On one face of this target, a tryptophan on a β-strand stands close to a helix that carries a phenylalanine and a tyrosine. This cluster of aromatic rings, edged by charged residues, is the surface the binder has to fit. The target is the ribosomal silencing factor RsfS from Chlorobiaceae, a member of a family that holds back translation by keeping the ribosomal subunits apart. The binder is an antibody Fv, with a heavy chain (HC) and a light chain (LC). No binding has been measured here: the structures and every effect described below come from computation.

Target sequence: MKSEHESNEAMVQEIEESELLAQRIAELALEKKCEVVKILDVRGLTSITDFFVIATADSERKAKASADHILDELRTEEGERPLHVEGLDSQHWILLDYVDVVVHLFLPDERRFYDLESLWSDAPTTLVG

Starting binder: VH: EVQLVESGGGLVQPGGSLRLSCAASEFTVSSYEMSWVRQAPGKGLEWVSVIPYRDITYYADSVKGRFTISRDSSKNTLYLQMNSLRAEDTAVYYCARAESFLIFAYWGQGTLVTVSS VL: DIQMTQPPSPLFASVGDRVTITCRASQSISNNLAWYQQKPGKAPKLLIYKASTLQSGVPSRFSGSGSETEFTLTISSLQPDDFATYYCQQYYDRSTTFGQGTKVEIK

Residues are numbered sequentially along each chain, not by an antibody scheme. The tryptophan is target Trp93, and the helix residues are target Phe113 and Tyr114. In the starting model, the second heavy-chain loop, CDR-H2, covers Trp93 with HC Pro52, Tyr53 and Ile56, while HC Arg54 forms salt bridges with target Glu86 and Asp97. HC Glu33 and Tyr58 reach Tyr114. HC Phe101 and Leu102, in CDR-H3, pack on Phe113, and LC Tyr92 and Arg94, in CDR-L3, hold the same helix from the other chain. Each step below changes the best design so far, called the parent.

## Step 1: HC Y53R

This mutation replaces an aromatic residue in CDR-H2 with a long, positively charged one. In the parent, HC Tyr53 packs on target Glu86 and Trp93. Predicted affinity is lower with arginine, so the parent stays as it is. The model gives no dependable position for the new side chain. A likely reason is that the charge near Glu86 does not repay the loss of an aromatic ring beside Trp93.

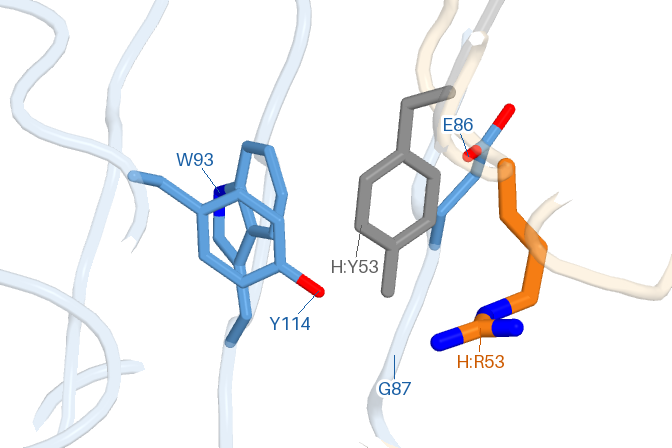
HC Y53R laid onto the earlier design's pose, with the old side chain in gray, the new one in orange and target residues Glu86, Gly87, Trp93 and Tyr114 in blue. In every panel, a dashed line is a polar contact in that particular model; the discussion ignores those that don't recur across predictions.

## Step 2: LC Y91I

LC Tyr91 sits in CDR-L3 and makes only slight contact with target Phe113. The mutation exchanges its polar-edged ring for a branched aliphatic chain. The predicted effect is negative, and Tyr91 is kept. The variant's contacts cannot be read with any certainty, and the parent's faint touch on Phe113 does not explain the loss.

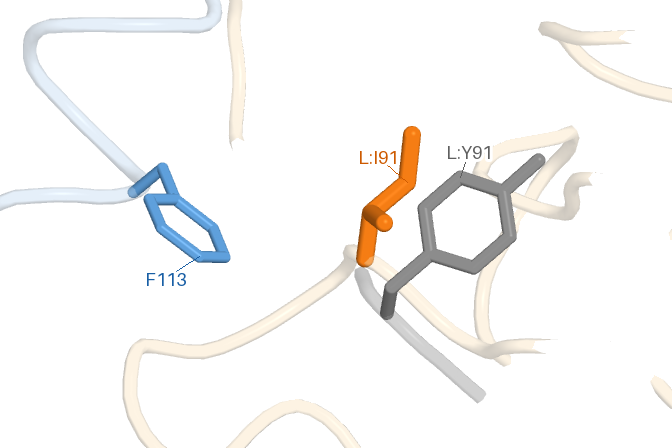
Close-up of LC Y91I beside target Phe113.

## Step 3: LC Y92Q/D93N

Two neighbors in CDR-L3 change together. LC Tyr92 packs on target Arg112 and also hydrogen-bonds to it through its own backbone. LC Asp93 lies at the edge, lightly touching Arg112 and Phe113. The double mutant scores below the parent in predicted affinity, and neither mutation is carried forward. Where the new side chains settle is unclear. Losing the tyrosine ring or losing the negative charge near Arg112 could each contribute, but the pair cannot show which matters.

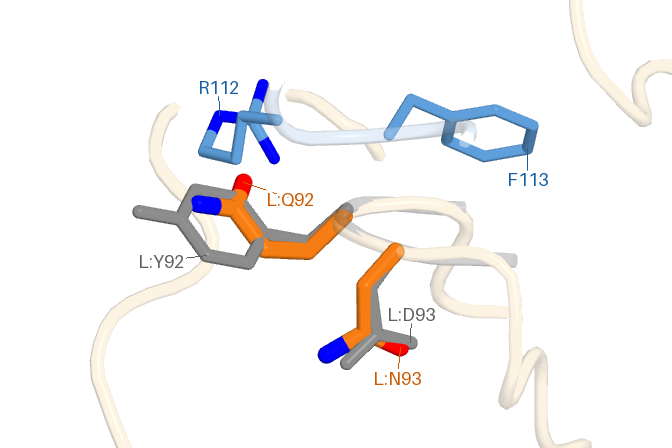
LC Y92Q/D93N laid onto the earlier design's pose, near target Arg112 and Phe113.

## Step 4: HC Y53S

Here HC Tyr53, which packs on target Glu86 and Trp93, becomes a small polar serine. The parent again scores higher in predicted affinity and remains unchanged. No trustworthy contacts are available for Ser53. Serine is probably too small to replace the surface that tyrosine lays against Trp93.

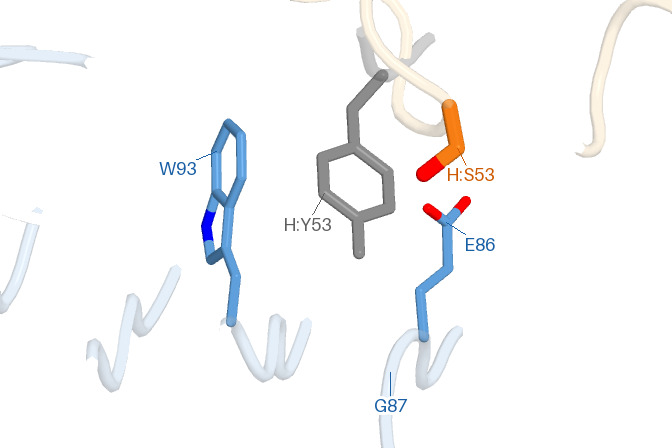
HC Y53S laid onto the earlier design's pose, with target Glu86, Gly87 and Trp93.

## Step 5: HC E33W

HC Glu33, in CDR-H1, hydrogen-bonds to target Tyr114 and packs on it. The mutation puts a large, mostly nonpolar tryptophan in place of this acidic residue. Predicted affinity is lower, and Glu33 stays. The modelled interface is too uncertain to assign contacts to Trp33. The likely cost is the hydrogen bond to Tyr114, perhaps along with the strain of fitting a much bulkier side chain.

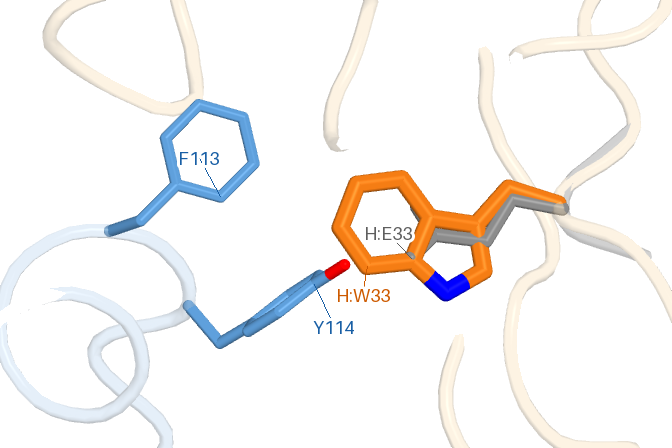
HC E33W laid onto the earlier design's pose, with target Phe113 and Tyr114.

## Step 6: HC D55E

HC Asp55, in CDR-H2, only brushes target Ile48. Glutamate keeps the negative charge and lengthens the side chain. The variant scores above the parent in predicted affinity, so D55E is carried forward. Glu55 now packs on Ile48, while LC Arg94 loses its hydrogen bond to target Ser118. The extra length probably lets the side chain make fuller contact at this edge of the site.

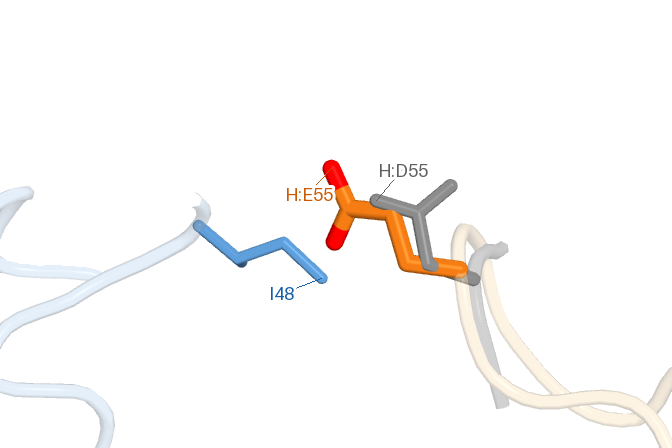
Close-up of HC D55E beside target Ile48.

## Step 7: HC Y53K

With Glu55 in the parent, HC Tyr53 still packs on target Glu86 and Trp93. The mutation tries lysine, a flexible and positively charged residue. The predicted effect is strongly negative, and Tyr53 is retained. The placement of Lys53 is not reliable enough to describe. As with arginine and serine, the probable loss is aromatic packing on Trp93, which a positive charge does not replace in this setting.

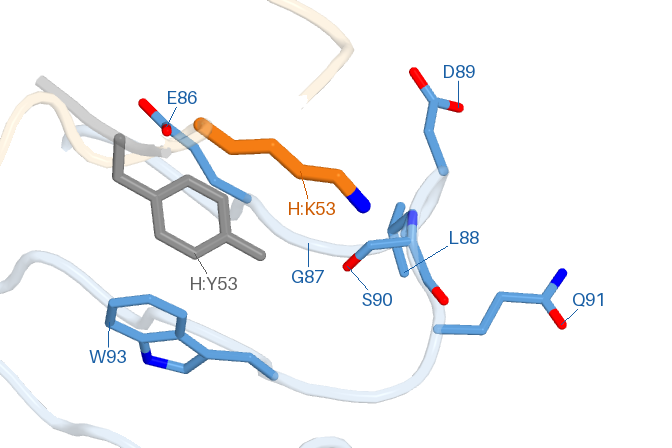
HC Y53K laid onto the earlier design's pose, with target Glu86, Gly87, Leu88, Asp89, Ser90, Gln91 and Trp93.

## Step 8: HC Y58V

HC Tyr58, near the end of CDR-H2, packs on target Tyr114, and its side chain hydrogen-bonds to that residue's backbone. Valine is smaller, and has neither a ring nor a hydroxyl. Predicted affinity falls far below the parent's, and Tyr58 remains. The model does not settle on contacts for Val58. Valine probably fills too little of the space beside Tyr114; it also cannot make the side-chain hydrogen bond.

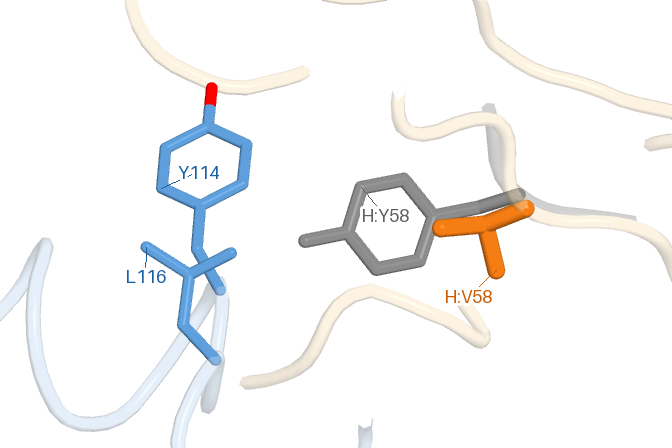
HC Y58V laid onto the earlier design's pose, with target Tyr114 and Leu116.

## Step 9: HC R54F

HC Arg54 lies in CDR-H2, where it packs on target His84 and hydrogen-bonds to it. The mutation replaces its charged chain with a hydrophobic ring. The resulting design has higher predicted affinity than the parent, and R54F joins D55E in the new parent. Phe54 packs on target Ile48, Leu95 and Val102. The likely lesson is modest: the polar contacts of arginine are dispensable here, perhaps because burying its charge carries a cost.

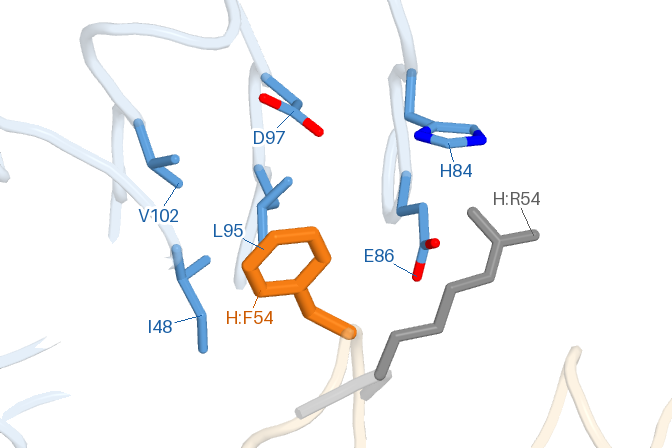
Close-up of HC R54F with target Ile48, His84, Glu86, Leu95, Asp97 and Val102.

## Step 10: HC Y53K/Y58F

Two CDR-H2 mutations are made at once. HC Tyr53 packs on target Trp93; HC Tyr58 packs on target Tyr114 and Leu119, and its side chain hydrogen-bonds to the backbone of Tyr114. The predicted effect of the pair is positive, and both mutations are carried forward. Lys53 forms a salt bridge with target Asp89. Phe58 gives up the hydrogen bond but keeps its packing and adds Leu116. LC Arg94 gains hydrogen bonds to Ser118 and to the backbones of Tyr114 and Asp115, while HC Glu33 no longer packs on Tyr114. Lysine scored far below its parent in step 7, so its effect seems to depend on its neighbors. Phe58 and the earlier change to Phe54 both differ from that test, and the gain cannot be assigned to either mutation alone.

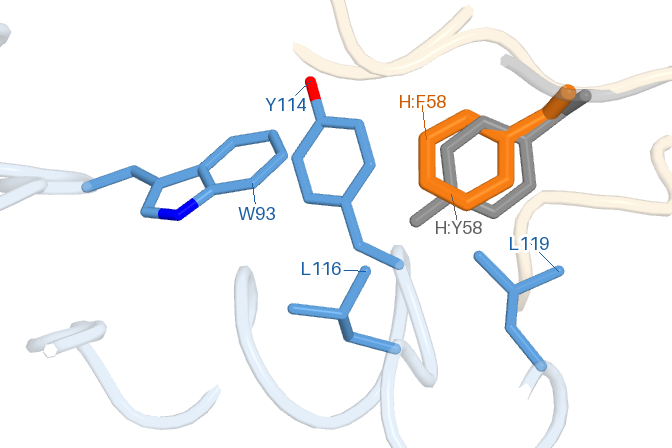
Close-up of HC Y58F, one of the two mutations, with target Trp93, Tyr114, Leu116 and Leu119.

## Step 11: HC P52V

HC Pro52, at the start of the CDR-H2 contact stretch, packs on target Trp93. Valine is also nonpolar and similar in size, but lacks proline's rigid ring. The variant scores above the parent in predicted affinity, and Val52 is kept. It still packs on Trp93. Around it, Lys53 trades its salt bridge with Asp89 for packing on Glu86 and a hydrogen bond to the backbone of Trp93. Glu33 packs on Tyr114 again, while Phe54 loses contact with Glu86 and Trp93. A more flexible residue at position 52 may allow this resettling.

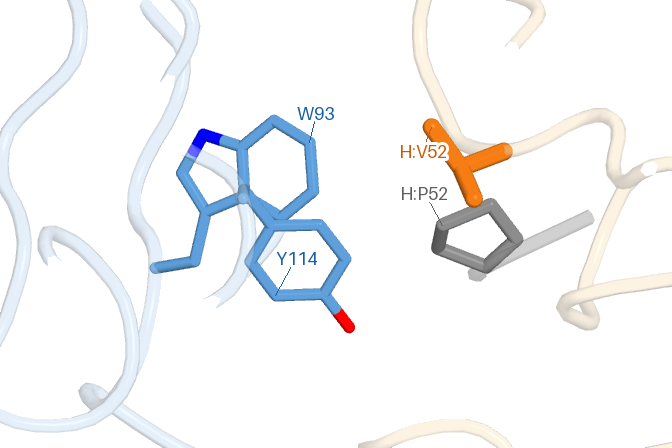
Close-up of HC P52V with target Trp93 and Tyr114.

## Step 12: LC D93I

LC Asp93 lightly touches target Arg112 and Phe113. The mutation swaps its negative charge for a hydrophobic side chain. Predicted affinity is essentially unchanged, so the parent keeps Asp93. Ile93 makes the same slight contacts, although HC Phe58 loses its packing on Tyr114. The near-neutral result fits a side chain at the rim that contributes little.

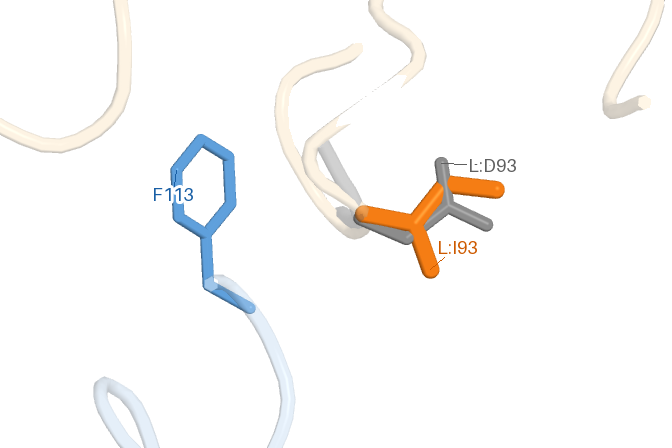
Close-up of LC D93I beside target Phe113.

## Step 13: HC F54G

HC Phe54 packs on target Ile48, Leu95 and Val102. Glycine removes the side chain altogether. The predicted effect is positive, and Gly54 replaces Phe54 in the parent. The new residue only grazes Glu86 and Leu95. Elsewhere, HC Ile56 stops packing on Trp93 and HC Phe58 on Tyr114. Fewer contacts do not explain a gain. The result does suggest that this position needs no large side chain, whether charged or aromatic.

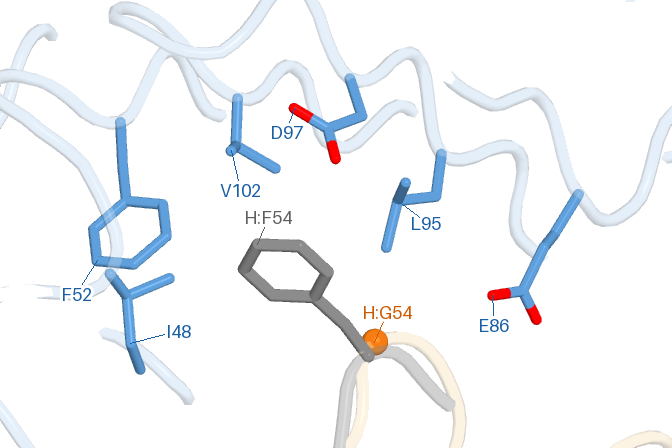
Close-up of HC F54G with target Ile48, Phe52, Glu86, Leu95, Asp97 and Val102.

## Step 14: LC D93E

This mutation lengthens LC Asp93, which lightly touches target Arg112 and Phe113, while preserving its charge. The variant and the parent are practically level in predicted affinity, and Asp93 stays. Glu93 still skims Phe113 but not Arg112, and the backbone-to-backbone hydrogen bond between LC Arg94 and Phe113 is lost. The outcome again fits a peripheral side chain with little influence.

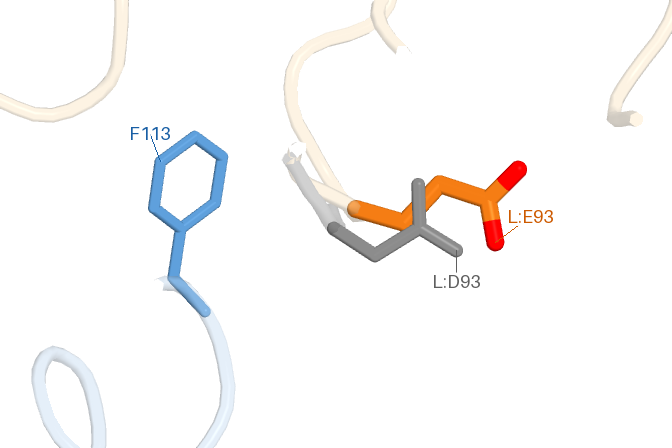
Close-up of LC D93E beside target Phe113.

## Step 15: HC F101L

HC Phe101, in CDR-H3, packs on target Asp109, Glu110 and Phe113, and its backbone hydrogen-bonds to Tyr114. Leucine remains hydrophobic but has no ring. Predicted affinity is far lower, and Phe101 is retained. Leu101 keeps the backbone hydrogen bond and the packing on Glu110 and Phe113, but loses Asp109. The missing aromatic surface is the likely cause.

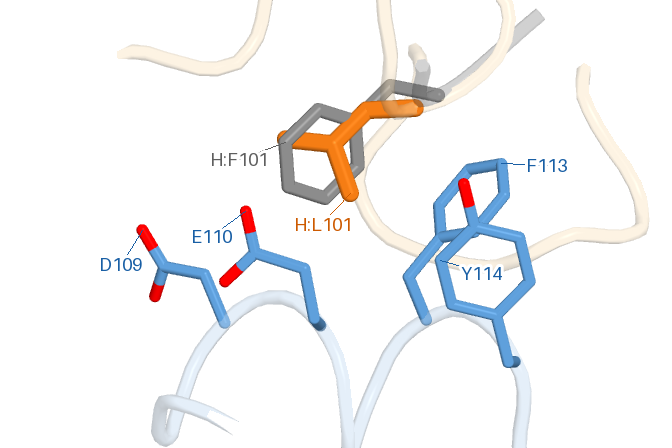
Close-up of HC F101L with target Asp109, Glu110, Phe113 and Tyr114.

## The best design and what this target wants

The best design is the parent from step 13. It carries HC P52V/Y53K/R54G/D55E/Y58F, all in CDR-H2, and its predicted affinity is far higher than that of the starting binder.

Final binder: VH: EVQLVESGGGLVQPGGSLRLSCAASEFTVSSYEMSWVRQAPGKGLEWVSVIVKGEITFYADSVKGRFTISRDSSKNTLYLQMNSLRAEDTAVYYCARAESFLIFAYWGQGTLVTVSS VL: DIQMTQPPSPLFASVGDRVTITCRASQSISNNLAWYQQKPGKAPKLLIYKASTLQSGVPSRFSGSGSETEFTLTISSLQPDDFATYYCQQYYDRSTTFGQGTKVEIK

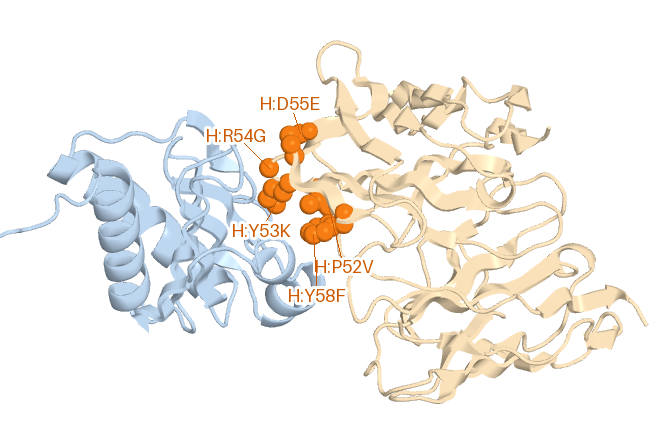
The whole final complex, with the target in pale blue, the binder in pale orange and the side chains that differ from the start as orange spheres.

The predictions favor a binder that grips the helix around Phe113 and Tyr114 while covering Trp93 with compact, mostly nonpolar residues. At HC 101, they favor an aromatic ring; even leucine is costly. At HC 58, phenylalanine serves well within the winning pair, whereas valine does badly, so ring-sized bulk seems to matter more than the tyrosine hydroxyl. At HC 33, glutamate, which can hydrogen-bond to Tyr114, is favored over bulky tryptophan.

Around Trp93, a small nonpolar residue suits HC 52, with valine favored over proline. HC 53 depends on context: arginine, serine and lysine all score below tyrosine when introduced alone, yet lysine is part of the best design once its neighbors have changed. There it packs on Glu86, Trp93 and Leu95. HC 54 does best with no side chain, and HC 55 favors the longer acidic residue.

On the light chain, Arg94 is never mutated, but its modelled contacts with Phe113, Tyr114, Asp115 and Ser118 make it a sensible residue to preserve. Tyr91 is favored over isoleucine for reasons the contacts leave open. Tyr92 also looks worth keeping, although its replacement was tested only together with D93N. Asp93 tolerates isoleucine or glutamate with little predicted change, so it offers little to gain from those swaps. Above all, the predictions advise against trimming the aromatic residues that face the helix, and against judging a CDR-H2 mutation without regard to its neighbors.